This target presents a difficult surface. Two helices display acidic side chains around small greasy patches, and a strand and loops close the site at one edge. A binder must bury nonpolar surface here without bringing its own negative charge too near, while finding hydrogen bonds for the polar groups it covers. The target is an unannotated protein from Actinomycetota, possibly one domain of it; the binder is a nanobody. Every structure and outcome below is a computed prediction that no experiment has tested, so whether any of these designs binds is unknown.

Target sequence: MPGWRPLFVTDDEGTAGTLGDVASLRLFARAREIAGTGAADVPGATVDEVVAEAVRRFGPDFAELLASCRIWLNGEAVSGSTAVTDKDEVAVLPPVSGGCR

Starting nanobody: EVQLVESGGGLVRAGGSLRLSCAASLRIPSLSGGFFGWFRQDPGKEREFVAAIIIRGSATSYPDSVKGRFTISKDNARNAVYLQMNNLKPEDTAVYYCAVLYLDPETNTYTLYWGQGTQVTVSS

Folding the sequences together gives this model.
């Protein structure tokens, strides 16, 4: 790892990540019922971090439900290590009869 | 199938420390991500989240009730996760469960496994 630590950010192109980044979490069907909301802003830099923080926030019943859910990022299947930003939408899609929104 | 076995529980006086261990079977089937977690449960109550650590990374998460006192860590070579519990209080008395939630690459769905639990008792 580089051992430098910038004390100042120059006016040049800044690409450093920002603290407090959150993803938009969309929750459908039973996931919405357990969470008490269909949408939430959840901190995390990757899909895994967002899901882990959602489990912390919504509790172990949410964790149990995830065992039957698909996770989509912007409408596509992803790996857990996939990076997310505050412009991304993570959707939790339980397998439901009758569909979900 | 992943199997999780907890150890390290026991009886300790308030202010003391314990280290819980959780050994997973030799292989986690998912390479696309997930996390290990610790949960705890008092008799007659619902399980409570205690800590999580990302499988492919180092990020951790804790509720305020244990933050600063508990530290989750992992050893990928041993397929193990640990919970260091310091400054224990009587309200920390519970059965502690290890868990893993991972994205199964074959099915592209999450899978959750629970351990059998280990008792932690903190006497005043």
């Amino acid at each position: 790892m580089p051992g430098w630590r910038p004390l100042f950010v120059t006016d040049d192109e800044g690409t450093a990540g920002t603290l407090g980044d959150v993803a938009s979490l969309r929750l459908f069907a039973r996931a919405r019922e357990i969470a008490g909301t269909g949408a939430a802003d959840v901190p995390g830099a990757t899909v895994d971090e967002v899901v882990a923080e959602a489990v912390r926030r919504f509790g172990p019943d949410f964790a149990e439900l995830l065992a039957s859910c698909r996770i989509w990022l912007n409408g596509e299947a992803v790996s857990g290590s996939t990076a997310v930003t505050d412009k991304d939408e993570v959707a939790v899609l339980p397998p439901v009869s009758g569909g979900c929104r | 199938e992943v199997q999780l076995v907890e150890s390290g529980g026991g009886l300790v006086r308030a202010g003391g420390s314990l280290r819980l261990s959780c050994a997973a079977s030799l292989r986690i089937p998912s390479l696309s991500g997930g996390f290990f977690g610790w949960f705890r449960q008092d008799p007659g109550k619902e399980r409570e989240f205690v800590a999580a650590i990302i499988i492919r990374g180092s990020a951790t998460s804790y509720p305020d009730s244990v933050k600063g006192r508990f530290t989750i860590s992992k050893d990928n070579a041993r397929n193990a996760v640990y919970l260091q519990m310091n400054n224990l209080k009587p309200e920390d008395t519970a059965v502690y469960y290890c868990a893993v939630l991972y994205l199964d690459p074959e099915t592209n769905t999450y899978t959750l496994y629970w351990g059998q639990g280990t008792q932690v008792t903190v006497s005043s």

Residues are numbered sequentially along each chain. Each variant is built from the incumbent, the best design so far, and is compared with it.

## Variant 1: F35W

The F35W change strongly hurts predicted binding. Phe35, in the binder's CDR1, packs on Val51, Ala52 and Val55 of a target helix, a small nonpolar patch that suits a phenyl ring. With tryptophan there, the model settles on no reliable arrangement, so its contacts cannot be read. The larger indole may simply be too big for the space. Phe35 stays.

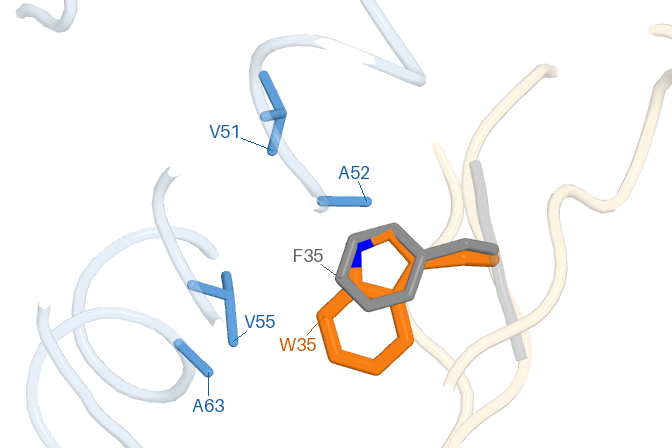
Close-up of F35W, with the old side chain in gray, the new one in orange and target residues Val51, Ala52, Val55 and Ala63 in blue. In every panel, a dashed line is a polar contact in that particular model; only those that persist from model to model count as bonds in the text.

## Variant 2: I54R, A59R, L112I

With I54R, A59R and L112I together, the variant is predicted to associate far less readily than the incumbent. In CDR2, Ile54 packs on target Asp48 and Glu49, and Ala59 on Glu49; in CDR3, Leu112 packs on Glu64. Arginine near these acids looks sensible on charge, yet the predicted pose is unreliable. The three changes cannot be separated, and none is kept.

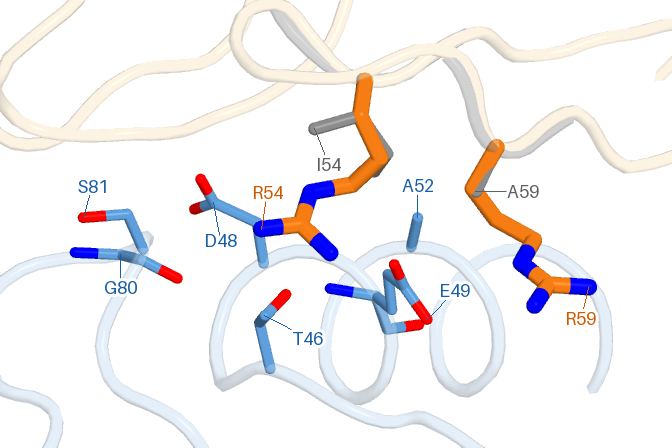
Close-up of I54R and A59R, laid onto the earlier design's pose, near target residues Asp48, Glu49 and Ala52.

## Variant 3: I54N

According to the prediction, I54N makes the binder much worse at holding the target. The incumbent's Ile54 lies against target Asp48 and Glu49. Asparagine is similar in size but polar, and no trustworthy interface emerges with it. The likely loss is nonpolar contact, which an amide replaces poorly. Ile54 remains.

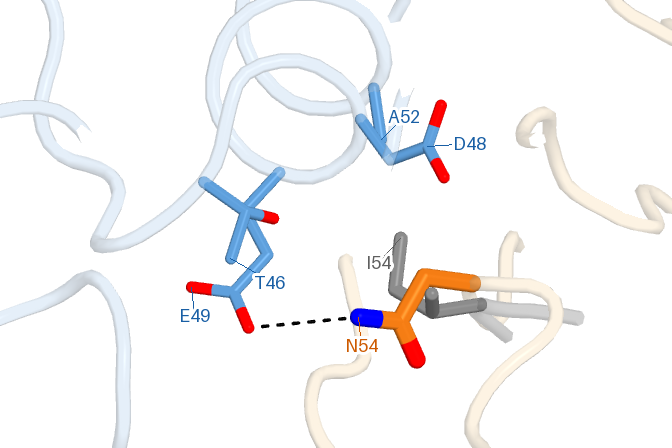
Close-up of I54N near target residues Asp48, Glu49 and Ala52.

## Variant 4: A59Y

A59Y is expected to improve binding. The binder's Ala59, in CDR2, touches only target Glu49. Tyr59 packs on both Glu49 and Glu53 and adds a hydrogen bond to Glu53, while the binder's Ser61 gains one to target Arg56. A plausible reason is that tyrosine combines a broad ring with a neutral polar group, which suits an acidic helix. Tyr59 is carried forward in the new incumbent.

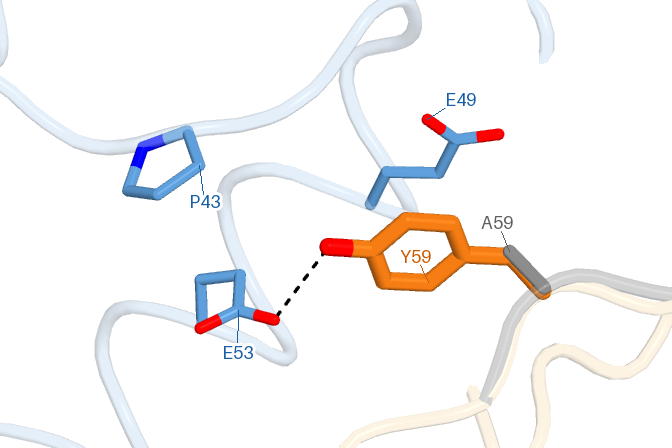
Close-up of A59Y near target residues Pro43, Glu49 and Glu53.

## Variant 5: A52M, L103N, Y110W

With A52M, L103N and Y110W in place, the binder is predicted to hold the target far more loosely. Met52, in CDR2, gains packing on target Ala52. In CDR3, Leu103 gives up its packing on Ser79, and Asn103 makes only marginal contact with Val78. Trp110 still packs on Val51 and Ile71, as Tyr110 does, but the backbone hydrogen bond to Ser68 is gone. The binder's Phe49 also loses Val55. These losses fit the result without showing which change matters most. The incumbent stands.

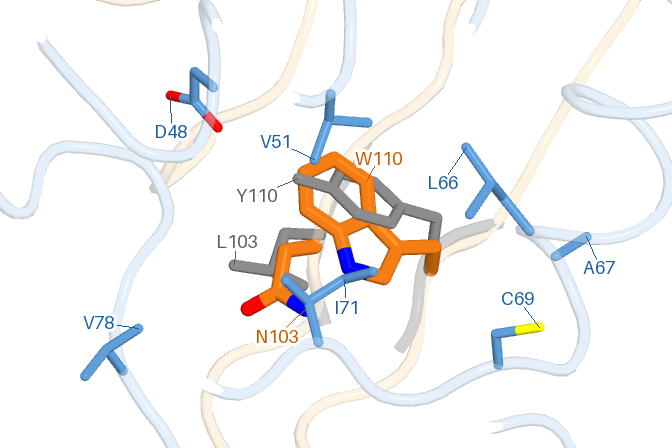
Close-up of L103N and Y110W near target residues Val51, Leu66, Ile71 and Val78.

## Variant 6: T109L

Predicted binding by the T109L variant resembles that of the incumbent. Thr109, in CDR3, packs on target Ser68, Cys69 and Arg70; Leu109 keeps only Arg70. Elsewhere, the binder's Glu46 no longer sits close to like-charged Asp61. The lost packing and the eased repulsion may offset each other. Thr109 is retained.

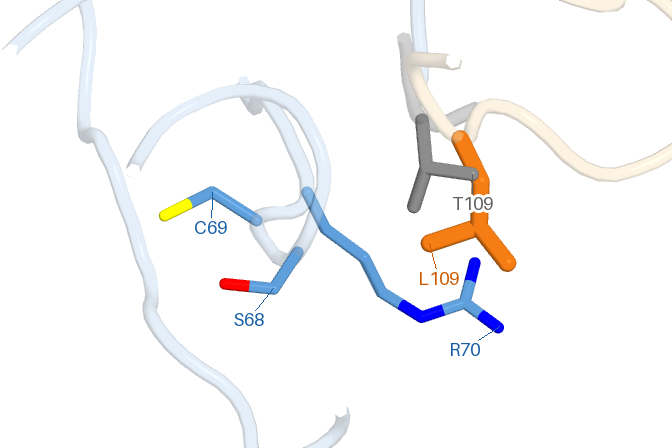
Close-up of T109L near target residues Ser68, Cys69 and Arg70.

## Variant 7: L101F, N108G, Y110M

The L101F, N108G and Y110M changes, made together in CDR3, help predicted binding. Phe101 packs on target Ala63 as well as Leu66, where Leu101 reaches only Leu66. Asn108 loses its side-chain hydrogen bond and its packing on Ala77, but Gly108 forms a backbone-to-backbone hydrogen bond with Ile71. Met110 packs on Val51 and Leu66, and its backbone bonds to Cys69 instead of Ser68. The binder's Arg47 also gains a salt bridge with Glu64, although Ser61 loses its bond to Arg56. Added nonpolar contact may contribute, but no single change can take the credit. All three join the incumbent.

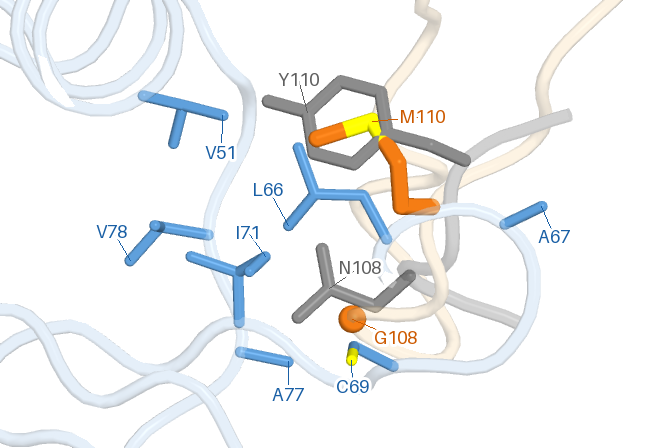
Close-up of N108G and Y110M near target residues Leu66, Cys69, Ile71 and Ala77.

## Variant 8: G33S, F101Y, D104K

The variant carrying G33S, F101Y and D104K is predicted to associate about as readily as the incumbent. Ser33, in CDR1, packs on target Gly80, where Gly33 barely reaches Asp48. In CDR3, Tyr101 keeps Leu66 but exchanges packing on Ala63 for a hydrogen bond to that residue's backbone. Lys104 has no lasting contact, and Asp104 had little. Tyrosine's nonpolar and polar contacts may roughly balance. The incumbent is unchanged.

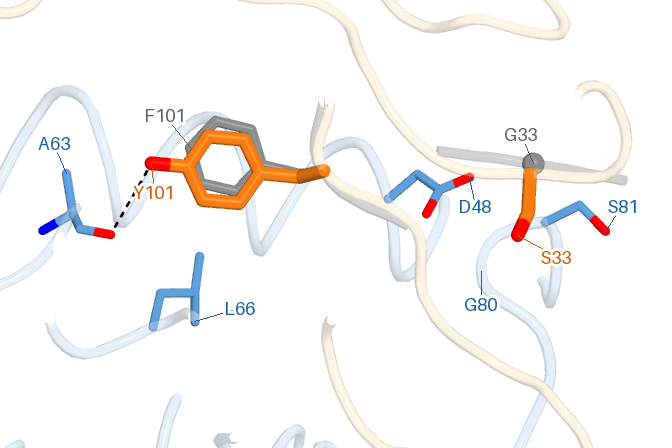
Close-up of G33S and F101Y near target residues Ala63, Leu66 and Gly80.

## Variant 9: G34R

According to the prediction, G34R makes the binder worse at holding the target. The backbone of residue 34, in CDR1, hydrogen-bonds to target Asp48 with either glycine or arginine. What disappears is the bond between the binder's Ser61 and target Glu53. The added bulk may disturb the fit, since the long, positive side chain gains no recorded contact of its own. Gly34 stays.

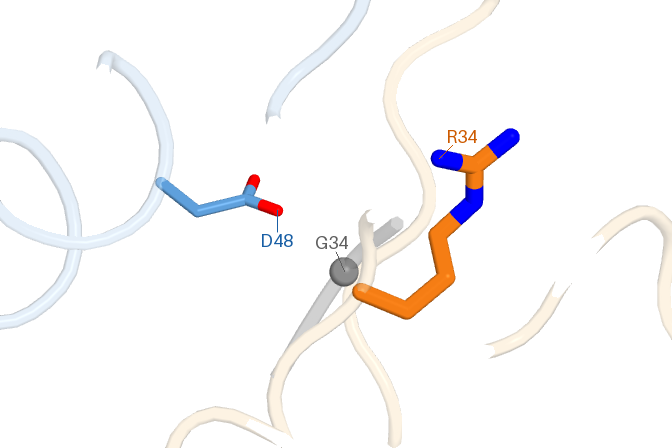
Close-up of G34R near target residue Asp48.

## Variant 10: G34L, S61Y, G108N

G34L, S61Y and G108N together are expected to weaken binding severely. In the incumbent, Gly34 offers a backbone hydrogen bond to target Asp48, Ser61 bonds to Glu53, and Gly108 pairs backbone to backbone with Ile71. The variant yields no dependable pose, so the fate of these bonds is unknown. Side-chain bulk at either glycine could be costly, but the combination hides the cause. None is adopted.

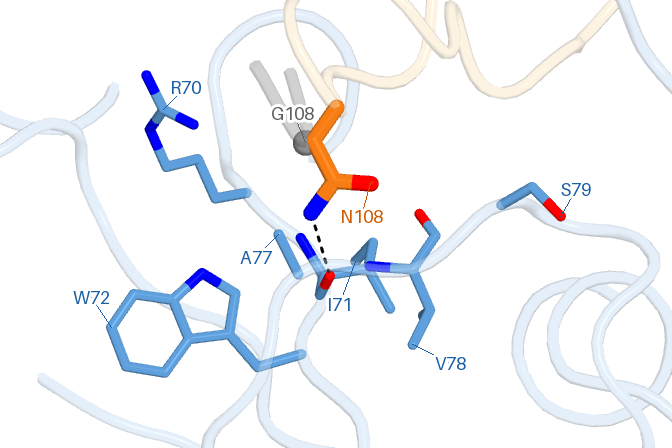
Close-up of G108N near target residues Arg70, Ile71, Ala77 and Val78.

## Variant 11: Y59R

With Y59R, the binder is predicted to hold the target far more loosely. Tyr59 packs on target Glu49 and Glu53 and hydrogen-bonds to Glu53. Arg59 still packs on Glu49 and forms a salt bridge with Glu53. Opposite charges should attract, so these contacts do not explain so large a drop; losing the aromatic ring is one possible factor. Tyr59 is kept.

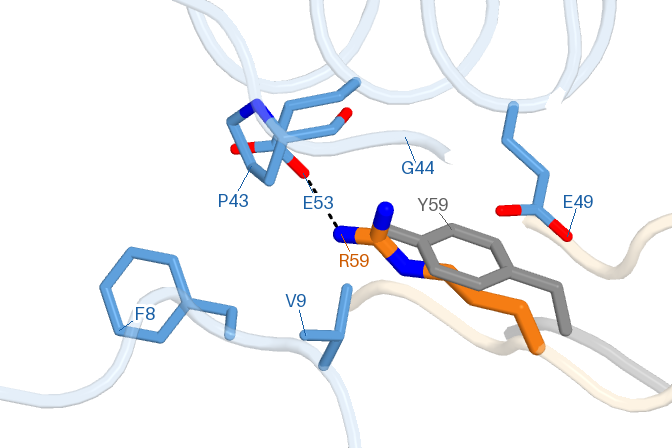
Close-up of Y59R near target residues Pro43, Glu49 and Glu53.

## Variant 12: L112Y

Predicted binding by the L112Y variant trails far behind that of the incumbent. Leu112, late in CDR3, now packs on target Ala67. Tyr112 covers both Glu64 and Ala67, but the neighboring Trp114 of the binder loses its packing on Glu64. The larger ring may crowd that tryptophan, gaining one contact at the expense of another. Leu112 remains.

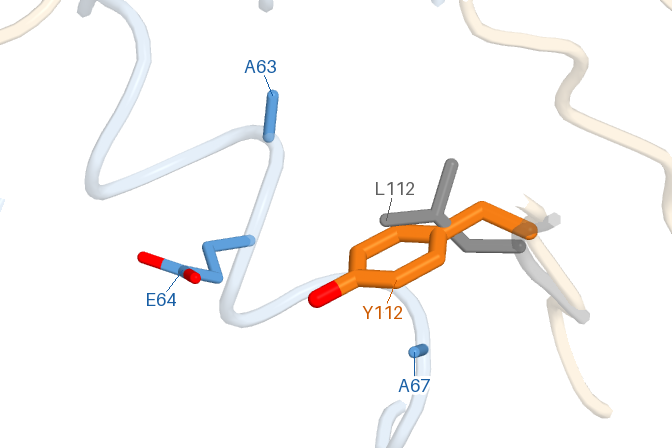
Close-up of L112Y near target residues Ala63, Glu64 and Ala67.

## Variant 13: G34K, F35V, E106M

The G34K, F35V and E106M changes together greatly hurt predicted binding. Gly34 supplies a backbone hydrogen bond to target Asp48, Phe35 packs on Val51 and Ala52, and Glu106, in CDR3, only grazes Ala77. No credible interface is predicted for the variant. Valine is nonpolar but smaller than phenylalanine and may fill the patch poorly, though its effect is not isolated. The incumbent carries on.

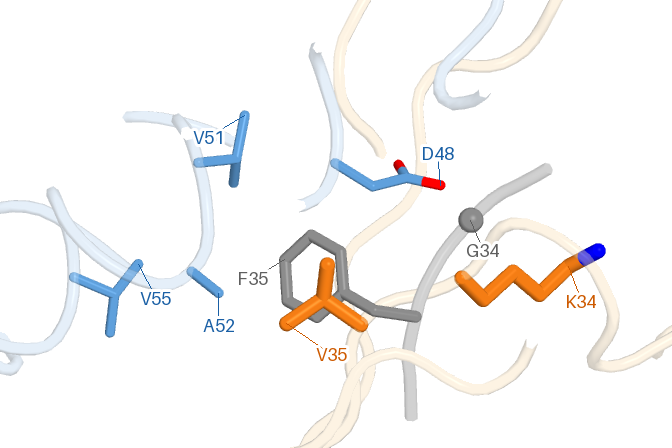
Close-up of G34K and F35V near target residues Asp48, Val51, Ala52 and Val55.

## Variant 14: T109W

The T109W variant is predicted to associate more readily than the incumbent. In this incumbent, Thr109 makes only slight contact with target Cys69 and Arg70. Trp109 packs on Ser68, Cys69 and Arg70, while Tyr59 loses its packing on Glu53. The broad aromatic surface probably covers this strand edge better than a small side chain does. Trp109 enters the incumbent.

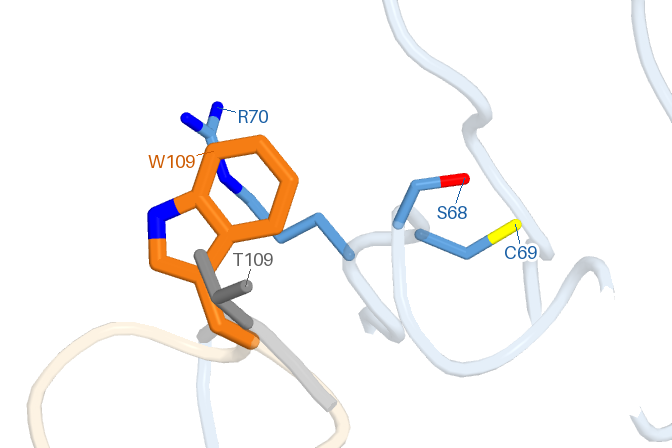
Close-up of T109W near target residues Ser68, Cys69 and Arg70.

## Variant 15: G57S

According to the prediction, G57S makes the binder no better or worse at holding the target. Gly57, in CDR2, barely meets target Asp11. Ser57 hydrogen-bonds to Glu49, and the backbone of the binder's Ser32 gains a bond to Ser79. Two extra bonds might be expected to help, and the contacts do not show why they fail to. Gly57 stays.

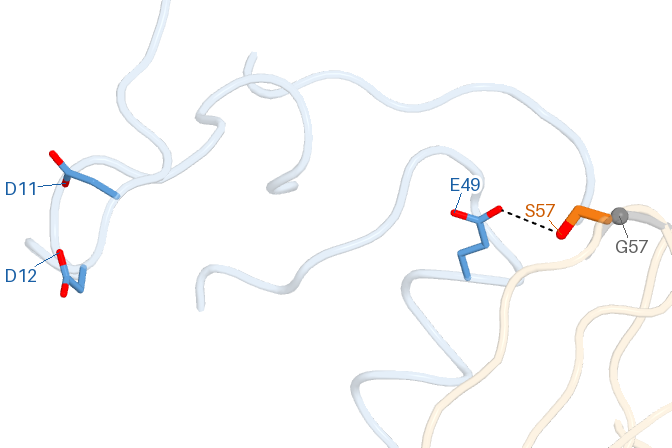
Close-up of G57S near target residues Asp11, Asp12 and Glu49.

## Variant 16: Y59D, S61W, D104E

Y59D, S61W and D104E together are expected to leave binding about as it is. Asp59 gives up tyrosine's packing on Glu49 and its bond to Glu53, and places a negative charge near Glu49. Trp61, also in CDR2, packs on Glu49, Ala52, Glu53 and Arg56 and hydrogen-bonds to Glu53, where Ser61 makes only faint contact. Residue 104 grazes Val78 either way. Tryptophan's gains may compensate for the repulsion. None of the three is kept.

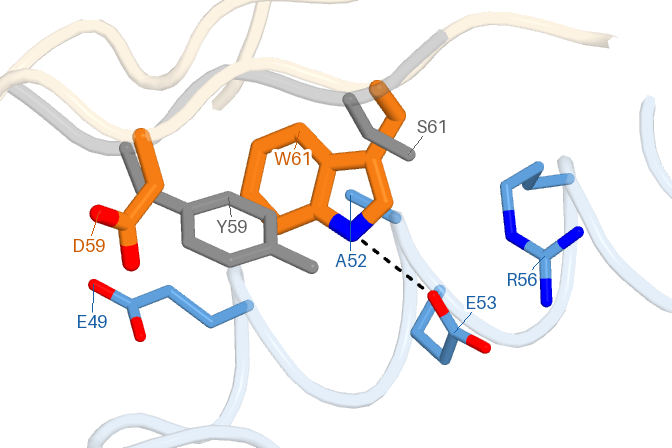
Close-up of Y59D and S61W near target residues Glu49, Ala52, Glu53 and Arg56.

## Variant 17: P29S, L31F, L112A

With P29S, L31F and L112A, the binder is predicted to hold the target more tightly. Residues 29 and 31, in CDR1, have no lasting target contact before or after. Ala112 still packs on target Ala67 despite its smaller side chain, and the backbone of the binder's Ser32 gains a hydrogen bond to Ser81. That bond may help, but the benefit cannot be assigned to any one change. All three are carried forward.

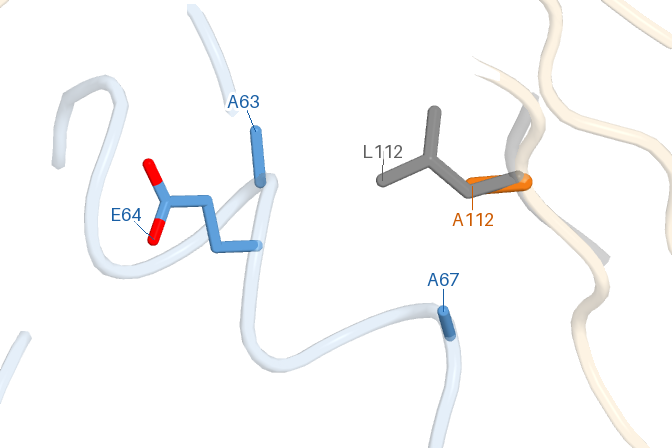
Close-up of L112A near target residues Ala63, Glu64 and Ala67.

## Variant 18: F35S, G108D, W109E

Predicted binding by the F35S, G108D and W109E variant trails far behind that of the incumbent. The changes replace Phe35, which packs on target Val51, Ala52 and Val55; Gly108, which pairs with the backbone of Ile71; and Trp109, which covers Ser68, Cys69 and Arg70. The model finds no convincing pose. Exchanging two aromatic rings for polar side chains probably sacrifices nonpolar contact, though the separate effects are unknown. The incumbent is retained.

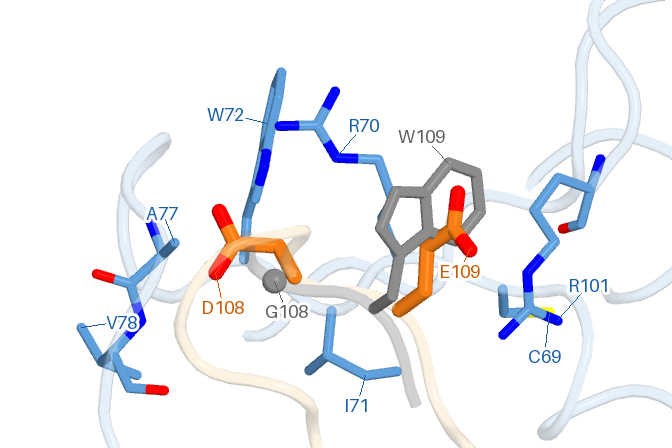
Close-up of G108D and W109E, laid onto the earlier design's pose, near target residues Cys69, Arg70, Ile71 and Ala77.

## Final design and lessons

The overall best is the design from the P29S, L31F, L112A variant, which also carries A59Y, L101F, N108G, Y110M and T109W. It is predicted to bind far better than the starting nanobody.

Final sequence: EVQLVESGGGLVRAGGSLRLSCAASLRISSFSGGFFGWFRQDPGKEREFVAAIIIRGSYTSYPDSVKGRFTISKDNARNAVYLQMNNLKPEDTAVYYCAVFYLDPETGWMTAYWGQGTQVTVSS

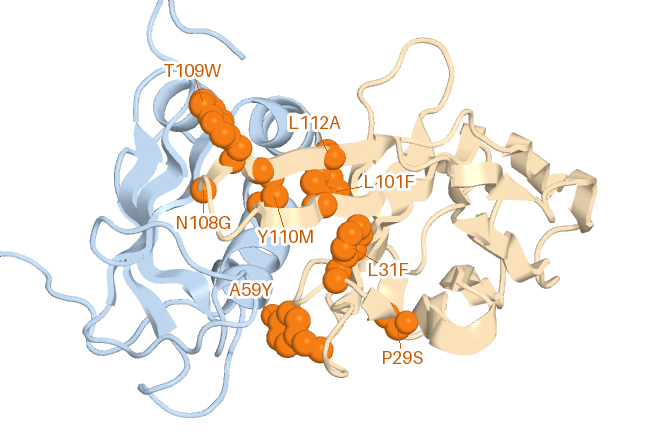
The whole final complex, with the target in pale blue, the binder in pale orange and the side chains that differ from the start as orange spheres.

For this target, the predictions favor nonpolar and aromatic side chains at a few key positions. Position 35 should stay phenylalanine, against Val51, Ala52 and Val55: tryptophan alone fails badly, and valine and serine fail within combinations. Position 54 favors isoleucine; asparagine alone is strongly disfavored, and arginine fares no better in company. At 59, beside Glu49 and Glu53, tyrosine improves on alanine, whereas arginine loses heavily despite its salt bridge. Complementary charge is therefore not enough here.

In CDR3, tryptophan at 109 is the clearest gain, covering Ser68, Cys69 and Arg70. Phenylalanine at 101, glycine at 108 and methionine at 110 arrive together in a better design, so their separate worth is unproven. Position 112 appears to want something small: tyrosine is clearly disfavored, and alanine appears in an improved combination. Glycine at 34 is best left alone, since arginine weakens binding and bulkier combinations there collapse.

The main things to avoid are bulk at positions 34 and 112, polar replacements at 54, and the assumption that a new hydrogen bond or salt bridge must improve binding.